User: A tryptophan sits on a helix just ahead of the acidic tail of this target, a HIT domain-containing protein from Alphaproteobacteria. How does an antibody Fv meet it?

Target: MDRRLLDVSYPVVELETAVVRLWRDFTHPGRALLIPLAEVREIHDLEAEDYFLLMAELRRLSRVLARLYQADKMNLACFGNQVPWLHWHVIPRRRDDAQWPLSVWEELPDPSPVDDEVLAEHAERLHWALLDDDGEMS

Starting Fv: VH: EVQLVESGGGLIQPGGSLRLSCVVSGFTRLRYVISWIRQAPGKGLEWVSVISYLDLAKYADSVKGRFTISRDSSQNTLYLQMNSLRAEDTAVYYCARGGRKDKAWGQGTLVTVSS VL: DIQMTQSPSPLSASVGDRVTITCQASQDIGIFVNWYQQKPGKAPKLLIHDNDLLAAGVPSRFSGSGSGTDFTFTISSLQPEDIATYYCQQDLNPRGTFGGGTKVEIK

Modelled complex:
Amino acid sequence: MDRRLLDVSYPVVELETAVVRLWRDFTHPGRALLIPLAEVREIHDLEAEDYFLLMAELRRLSRVLARLYQADKMNLACFGNQVPWLHWHVIPRRRDDAQWPLSVWEELPDPSPVDDEVLAEHAERLHWALLDDDGEMS
Amino acid sequence: EVQLVESGGGLIQPGGSLRLSCVVSGFTRLRYVISWIRQAPGKGLEWVSVISYLDLAKYADSVKGRFTISRDSSQNTLYLQMNSLRAEDTAVYYCARGGRKDKAWGQGTLVTVSS
Amino acid sequence: DIQMTQSPSPLSASVGDRVTITCQASQDIGIFVNWYQQKPGKAPKLLIHDNDLLAAGVPSRFSGSGSGTDFTFTISSLQPEDIATYYCQQDLNPRGTFGGGTKVEIK
Repeated sequence: MDRRLLDVSYPVVELETAVVRLWRDFTHPGRALLIPLAEVREIHDLEAEDYFLLMAELRRLSRVLARLYQADKMNLACFGNQVPWLHWHVIPRRRDDAQWPLSVWEELPDPSPVDDEVLAEHAERLHWALLDDDGEMS
Repeated sequence: EVQLVESGGGLIQPGGSLRLSCVVSGFTRLRYVISWIRQAPGKGLEWVSVISYLDLAKYADSVKGRFTISRDSSQNTLYLQMNSLRAEDTAVYYCARGGRKDKAWGQGTLVTVSS
Repeated sequence: DIQMTQSPSPLSASVGDRVTITCQASQDIGIFVNWYQQKPGKAPKLLIHDNDLLAAGVPSRFSGSGSGTDFTFTISSLQPEDIATYYCQQDLNPRGTFGGGTKVEIK
């Protein structure tokens, strides 16, 4: 896993096809990374079965984060211009957040880092919530 | 619909062991947490233990080290192994499925710890 | 562990009364409280999840409100079939601790 992703995030859990990590800066609390276990560059480089399983995990992560952080909207982004290995940002947005209605990459605010103790509490909450998927695979 | 059925309760002496079972049936996938919750006679509800579908488990301080939650490879049956039983473990034991909107409960099984 | 302190216990009221039960968490749990109804000899039944969302099939006379540490459960017009013990439960983390319960009786 690319060190640049590790340096900006805190571990949460390894799922069946991806690792979930929590973004260390709390400008948008609950911002997370979904990083496929398959180290590929593009979404179309995934085998079809891996693609479908990964998308199910992305959907689950989005649903869980939206509930935990009471999001008004979820932003999902997959770029790769700096870190070329396939990964998603999954970002709970609220109408009162620092950057609404802009993307989190526009008009960057001052950093809002939090202590590892706070990160650990949020990571454990997210970890257990991801292991209790109430979506019923509908 | 999902159904949970507990079994394995009974009368046991202090220091003894029992193994409770929770059989889950229905068409719903078992991607939920399952909890054991107990209720002593005439008392309130007390959370005992929880297990995720990936076998991560947690325990109440009152039972940690004595109770072990587990499941079989089919993931249709969950177990609560209760060792070093004490009188205060006397209760109806429920298993309950997690989830947000629809928390299904079994009917419970009675464990009585008495000389 | 997150402690849930529930009051009153017990509670007596007449049919048609507005009944209010409160629950206080020992730390901020956001909106993550559930409310259950339990009748004698029966398993608990979920009435409200996520503070104020009714579970399927639950009558609209039941409601919840609050956030943070202070939560309120209300029966707008008590019915004879509402005689039961009511429990709050924190749902912030998997340890799922319960309040002590409030037995509601008809006087």

Model: All structures and binding effects here are computed, not measured. Numbering is sequential along each chain; HC and LC mark the antibody's heavy and light chains, and unprefixed residues are the target's. The tryptophan, W128, contacts HC V33, HC V50, HC L56, HC K58 and LC P94. HC CDR-H2 covers nearby L131, while LC CDR loops meet R67.

User: HC R31 pairs with E16 and bonds to D133's backbone, HC R100 touches R67 and D134, and LC I31 touches Q70. Are HC R31K, HC R100S and LC I31V together expected to increase affinity?

Model: No real change is expected, so the starting design stays. The lysine keeps the E16 salt bridge, but hydrogen bonds to D133 and D134 disappear and the valine only grazes Q70. Removing a positive charge beside R67 may compensate.

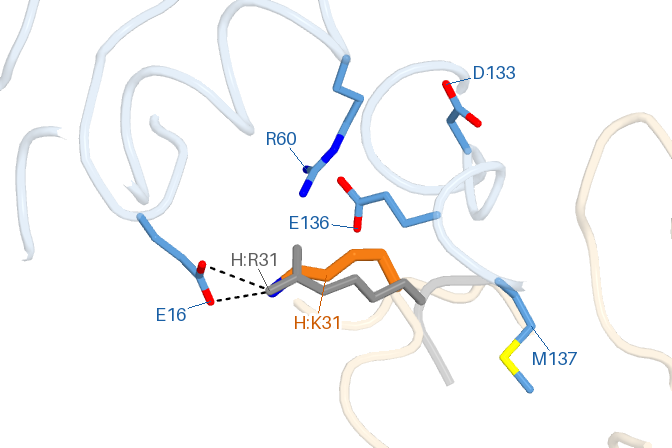
HC R31K near E16, R60 and D133, with old side chains gray, new ones orange and target residues blue. The close-ups each come from a single predicted structure, whose polar contacts are dashed; the description keeps to bonds found in a majority of the models.

User: LC F32 lies against R67 and L68, and LC P94 against W128. Rank LC F32G with LC P94D against the best design so far.

Model: The starting design is predicted to bind far more strongly. The variant cannot be placed reliably, perhaps because it removes an aromatic ring and brings charge against the tryptophan.

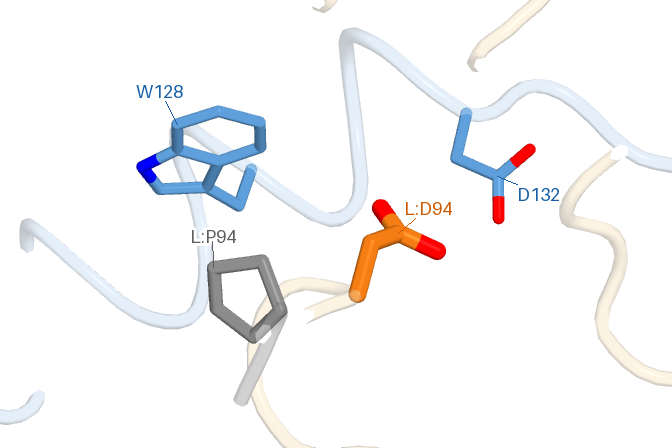
LC P94D near W128 and D132, laid onto the earlier design's pose.

User: HC V33 touches W128 and D132, and both it and HC G99 hydrogen-bond to D132 through their backbones. Would HC V33N with HC G99K loosen the grip?

Model: Yes, the predicted grip loosens, with no trustworthy pose. Lysine may fit poorly in the glycine's place, though the two effects cannot be separated.

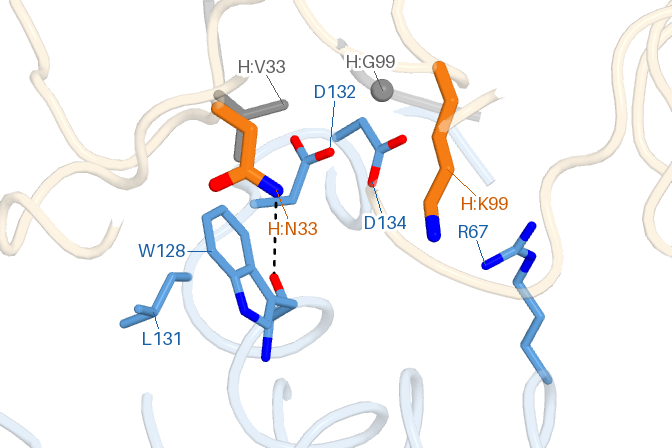
HC V33N and HC G99K near W128, L131 and D132.

User: HC S52, in CDR-H2, touches L131. Characterise the effect of HC S52N.

Model: Favourable: predicted binding improves, making this the best design so far. Asparagine reaches W128 as well as L131, plausibly filling space that serine leaves empty. The gain comes despite losing the HC R31 salt bridge to E16 and the HC Y53 hydrogen bond to R60.

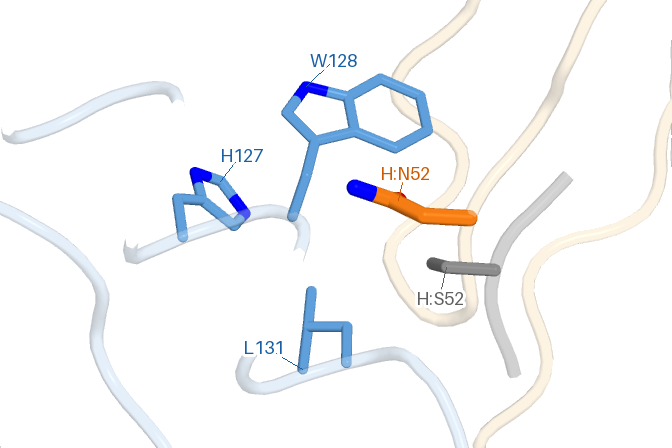
HC S52N beside H127, W128 and L131.

User: HC Y32 now rests on D133, HC N52 on W128 and L131, and LC D50 pairs with R67. Should HC Y32V, HC N52H and LC D50Y increase affinity?

Model: No; a large decrease is expected, and the pose is uncertain. Tyrosine cannot supply the salt bridge, and histidine may crowd the helix.

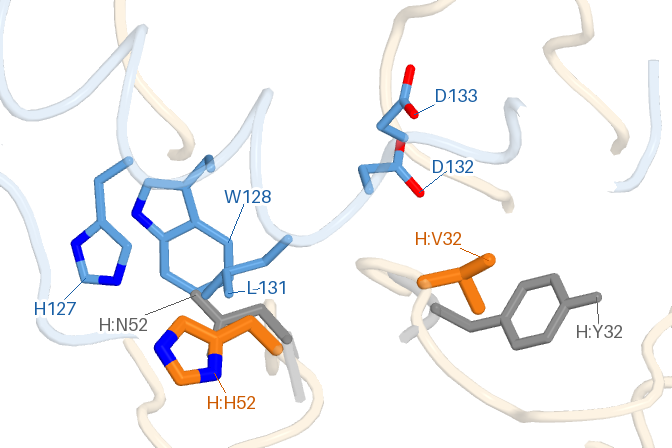
HC N52H and HC Y32V near W128, L131 and D133.

User: HC R29 brushes D133 and S138, LC D50 pairs with R67, and LC P94 meets W128. How does HC R29L with LC D50E and LC P94G rank?

Model: The HC S52N design appears far stronger. No reliable pose emerges. Glutamate retains the charge but changes its reach, and glycine removes proline's ring from W128; either could matter.

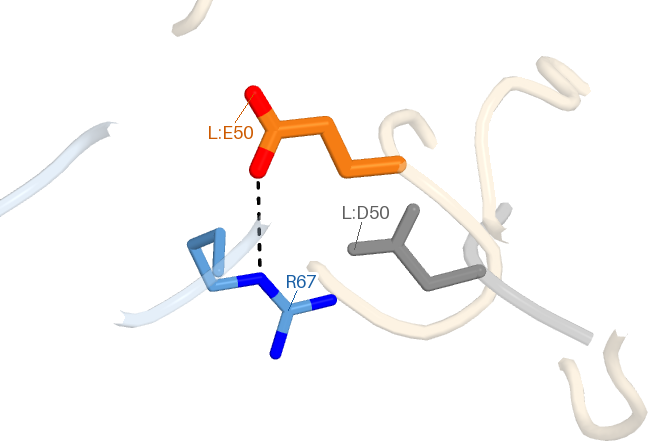
LC D50E beside R67.

User: HC R97 grazes D133, HC G99 bonds to D132, and LC I31 touches Q70. Would a variant with HC R97H, HC G99R and LC I31T lose grip?

Model: Yes, its modelled grip loosens greatly, with no dependable placement. A long side chain replacing the glycine is again a suspect.

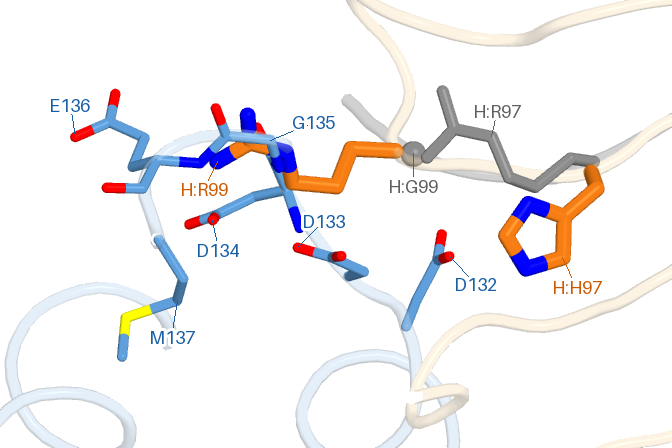
HC G99R and HC R97H near D132 through M137, laid onto the earlier design's pose.

User: HC K58 forms a salt bridge with E124 and lies against W128. What effect does HC K58H have?

Model: Strongly unfavourable: predicted binding suffers, and the pose becomes unreliable. Shorter and mostly neutral, histidine probably cannot match lysine, which offers a carbon chain to the tryptophan and a charged tip to the glutamate.

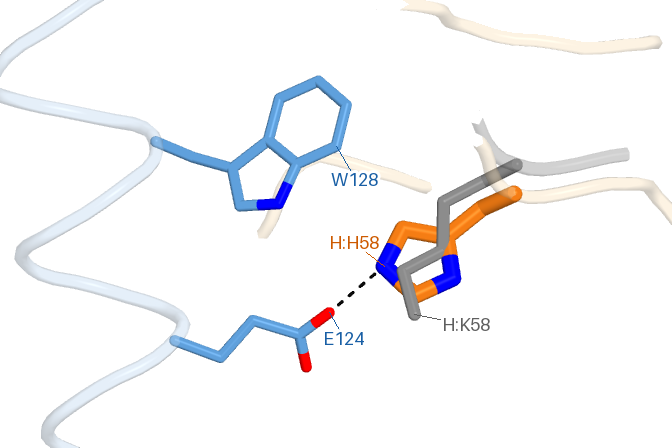
HC K58H beside E124 and W128.

User: HC K101 in CDR-H3 skims D134, and LC L92 in CDR-L3 touches R125. Are HC K101T and LC L92I expected to raise affinity?

Model: Yes, an increase is expected, and both carry forward. Threonine hydrogen-bonds to D134 through its side chain and backbone, while isoleucine keeps the R125 contact and adds a backbone hydrogen bond. HC R97 and HC R100 also gain bonds to the tail. Either mutation could be responsible.

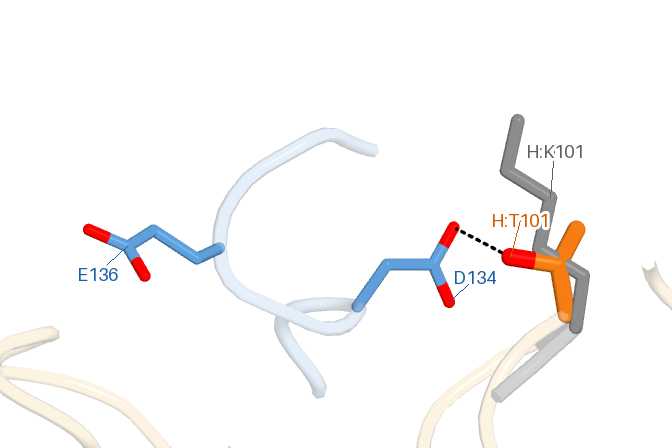
HC K101T near D134 and E136.

User: HC Y53 lightly touches E16, and HC D102 skims D134 and G135. Which binds more strongly, HC Y53R with HC D102R or the best design so far?

Model: The best design so far, by prediction. The pose shifts: HC R53 meets L131, HC R102 finds no stable partner, and HC R31 loses contacts it had acquired with E57 and L131. That rearrangement may outweigh the new packing.

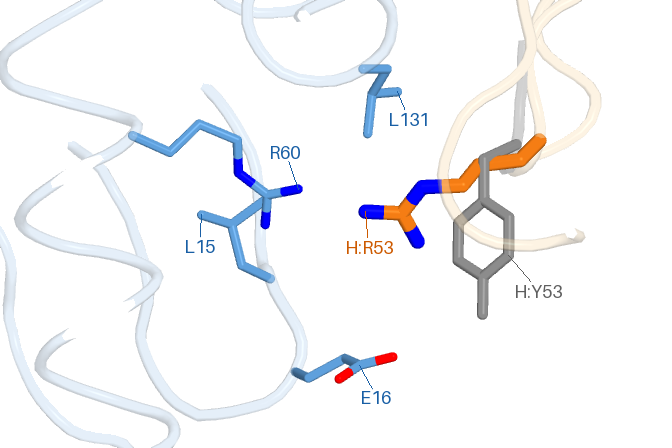
HC Y53R near L15, E16, R60 and L131.

User: HC G98 grazes D132, HC G99 bonds to it, and LC D50 pairs with R67. Would HC G98S, HC G99P and LC D50R weaken the grip?

Model: Yes, the predicted grip weakens. The antibody docks differently, with the serine on W128, the proline grazing it and LC R50 paired with E124. Proline lacks a backbone NH, and arginine would repel R67, which could explain the move.

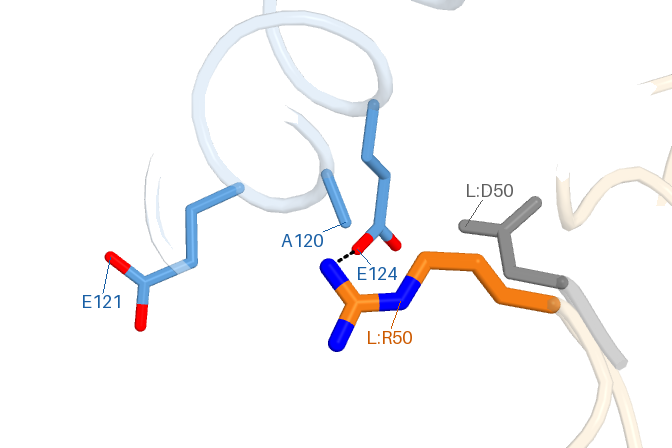
LC D50R near E121 and E124, with the old binder laid onto the new pose.

User: HC R29 just reaches M137, and HC D102 brushes D134 and G135. Characterise HC R29F with HC D102N.

Model: Very unfavourable: computed binding falls sharply, without a credible pose. Such faint contacts do not explain the loss.

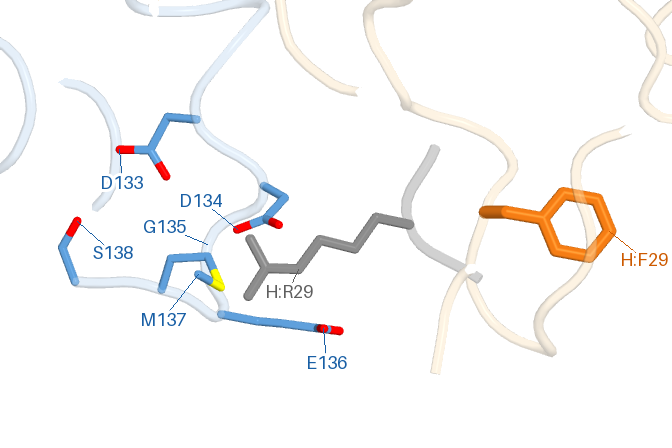
HC R29F near D133 through S138.

User: HC Y32, in CDR-H1, now only grazes L131. Is HC Y32A expected to increase affinity?

Model: No; a decrease is expected. Alanine skims L131 and D132, while neighbouring HC R31 loses its hold on E57, L131 and D133. The ring may support the loop's shape.

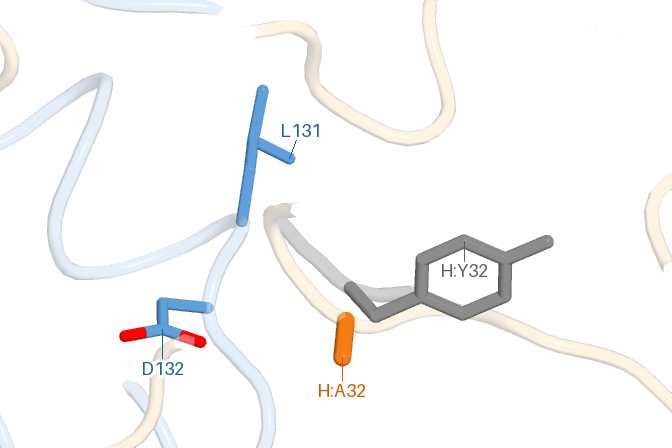
HC Y32A near L131 and D132.

User: Rank HC D102R alone, at that light contact with D134 and G135, against the best design so far.

Model: The variant appears weaker. Arginine only brushes D134 and S138, and HC R31 and HC R97 lose their hydrogen bonds to D133. Although the tail is acidic, the positive charge finds no salt bridge; the aspartate may help organise CDR-H3.

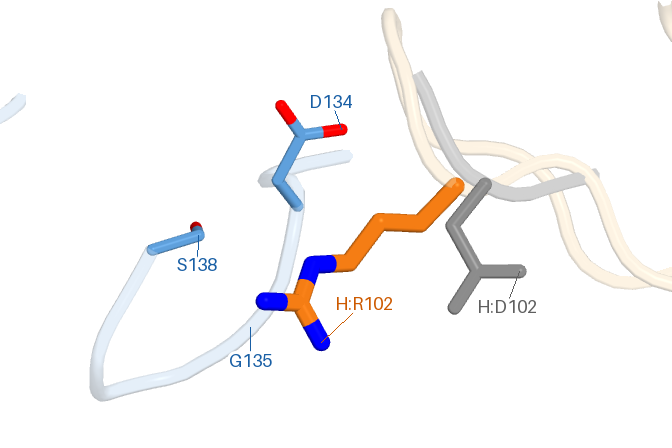
HC D102R near D134, G135 and S138.

User: HC V33 touches W128 and D132, HC L56 touches W128, and LC D91 pairs with R67. Would HC V33N, HC L56E and LC D91E cost grip?

Model: No, the predicted grip tightens, and all three carry forward. HC N33 keeps both contacts and restores a backbone hydrogen bond to D132, HC E56 bonds to H127, and LC E91 has no lasting contact. The new polar bonds may outweigh the lost salt bridge, though no mutation can be credited alone.

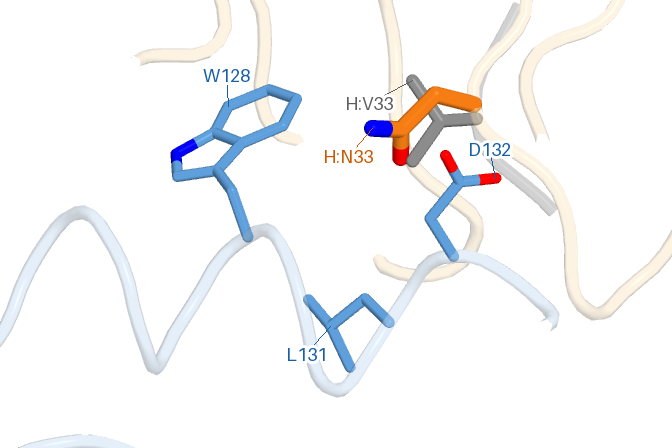
HC V33N beside W128, L131 and D132.

User: HC G99 still bonds to D132 through its backbone. Characterise HC G99R by itself.

Model: Unfavourable: modelled binding suffers. The D132 bond disappears, and arginine merely grazes G135. Glycine's small size probably lets the backbone approach, consistent with the earlier lysine, arginine and proline variants.

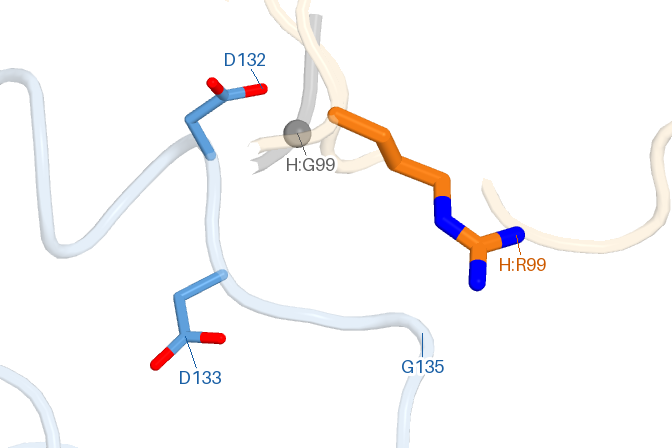
HC G99R near D132, D133 and G135.

User: HC N33 contacts W128 and bonds to D132. Should HC N33Y increase affinity?

Model: No; a large decrease is expected. Tyrosine touches both residues, but its backbone bond to D132 is lost, as are the HC G99 bond and the HC N52 contact with L131. The ring seems too bulky here.

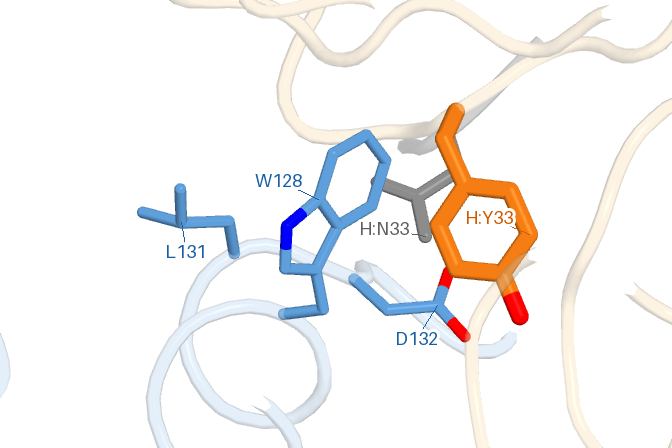
HC N33Y beside W128, L131 and D132.

User: Which design is best overall?

Model: The one carrying HC V33N, HC S52N, HC L56E, HC K101T, LC D91E and LC L92I. It is predicted to bind far better than the start, with a confidently modelled interface.

Final Fv: VH: EVQLVESGGGLIQPGGSLRLSCVVSGFTRLRYNISWIRQAPGKGLEWVSVINYLDEAKYADSVKGRFTISRDSSQNTLYLQMNSLRAEDTAVYYCARGGRTDKAWGQGTLVTVSS VL: DIQMTQSPSPLSASVGDRVTITCQASQDIGIFVNWYQQKPGKAPKLLIHDNDLLAAGVPSRFSGSGSGTDFTFTISSLQPEDIATYYCQQEINPRGTFGGGTKVEIK

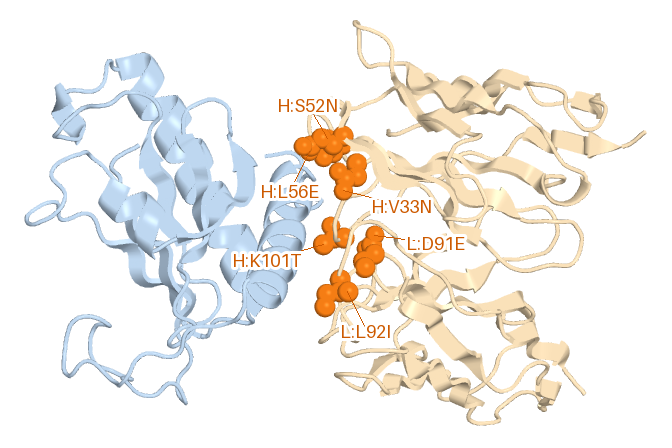
The final complex, with the target pale blue, the binder pale orange and changed side chains as orange spheres.

User: What does this target want from a binder?

Model: The predictions favor close packing around W128 and L131, with asparagine at HC 52, a compact residue at HC 33, and lysine at HC 58 reaching E124. They favor backbone hydrogen bonds to D132 from HC 33 and a glycine at HC 99, with tyrosine retained at HC 32.

Evidence from combined mutations is less certain, but supports LC P94 against W128, aromatic LC F32 and acidic LC D50 at R67, HC E56 at H127, and LC I92 at R125. The predictions disfavor bulk at HC 33, histidine at HC 58, and arginine at HC 99 or HC 102, however inviting the acidic tail looks.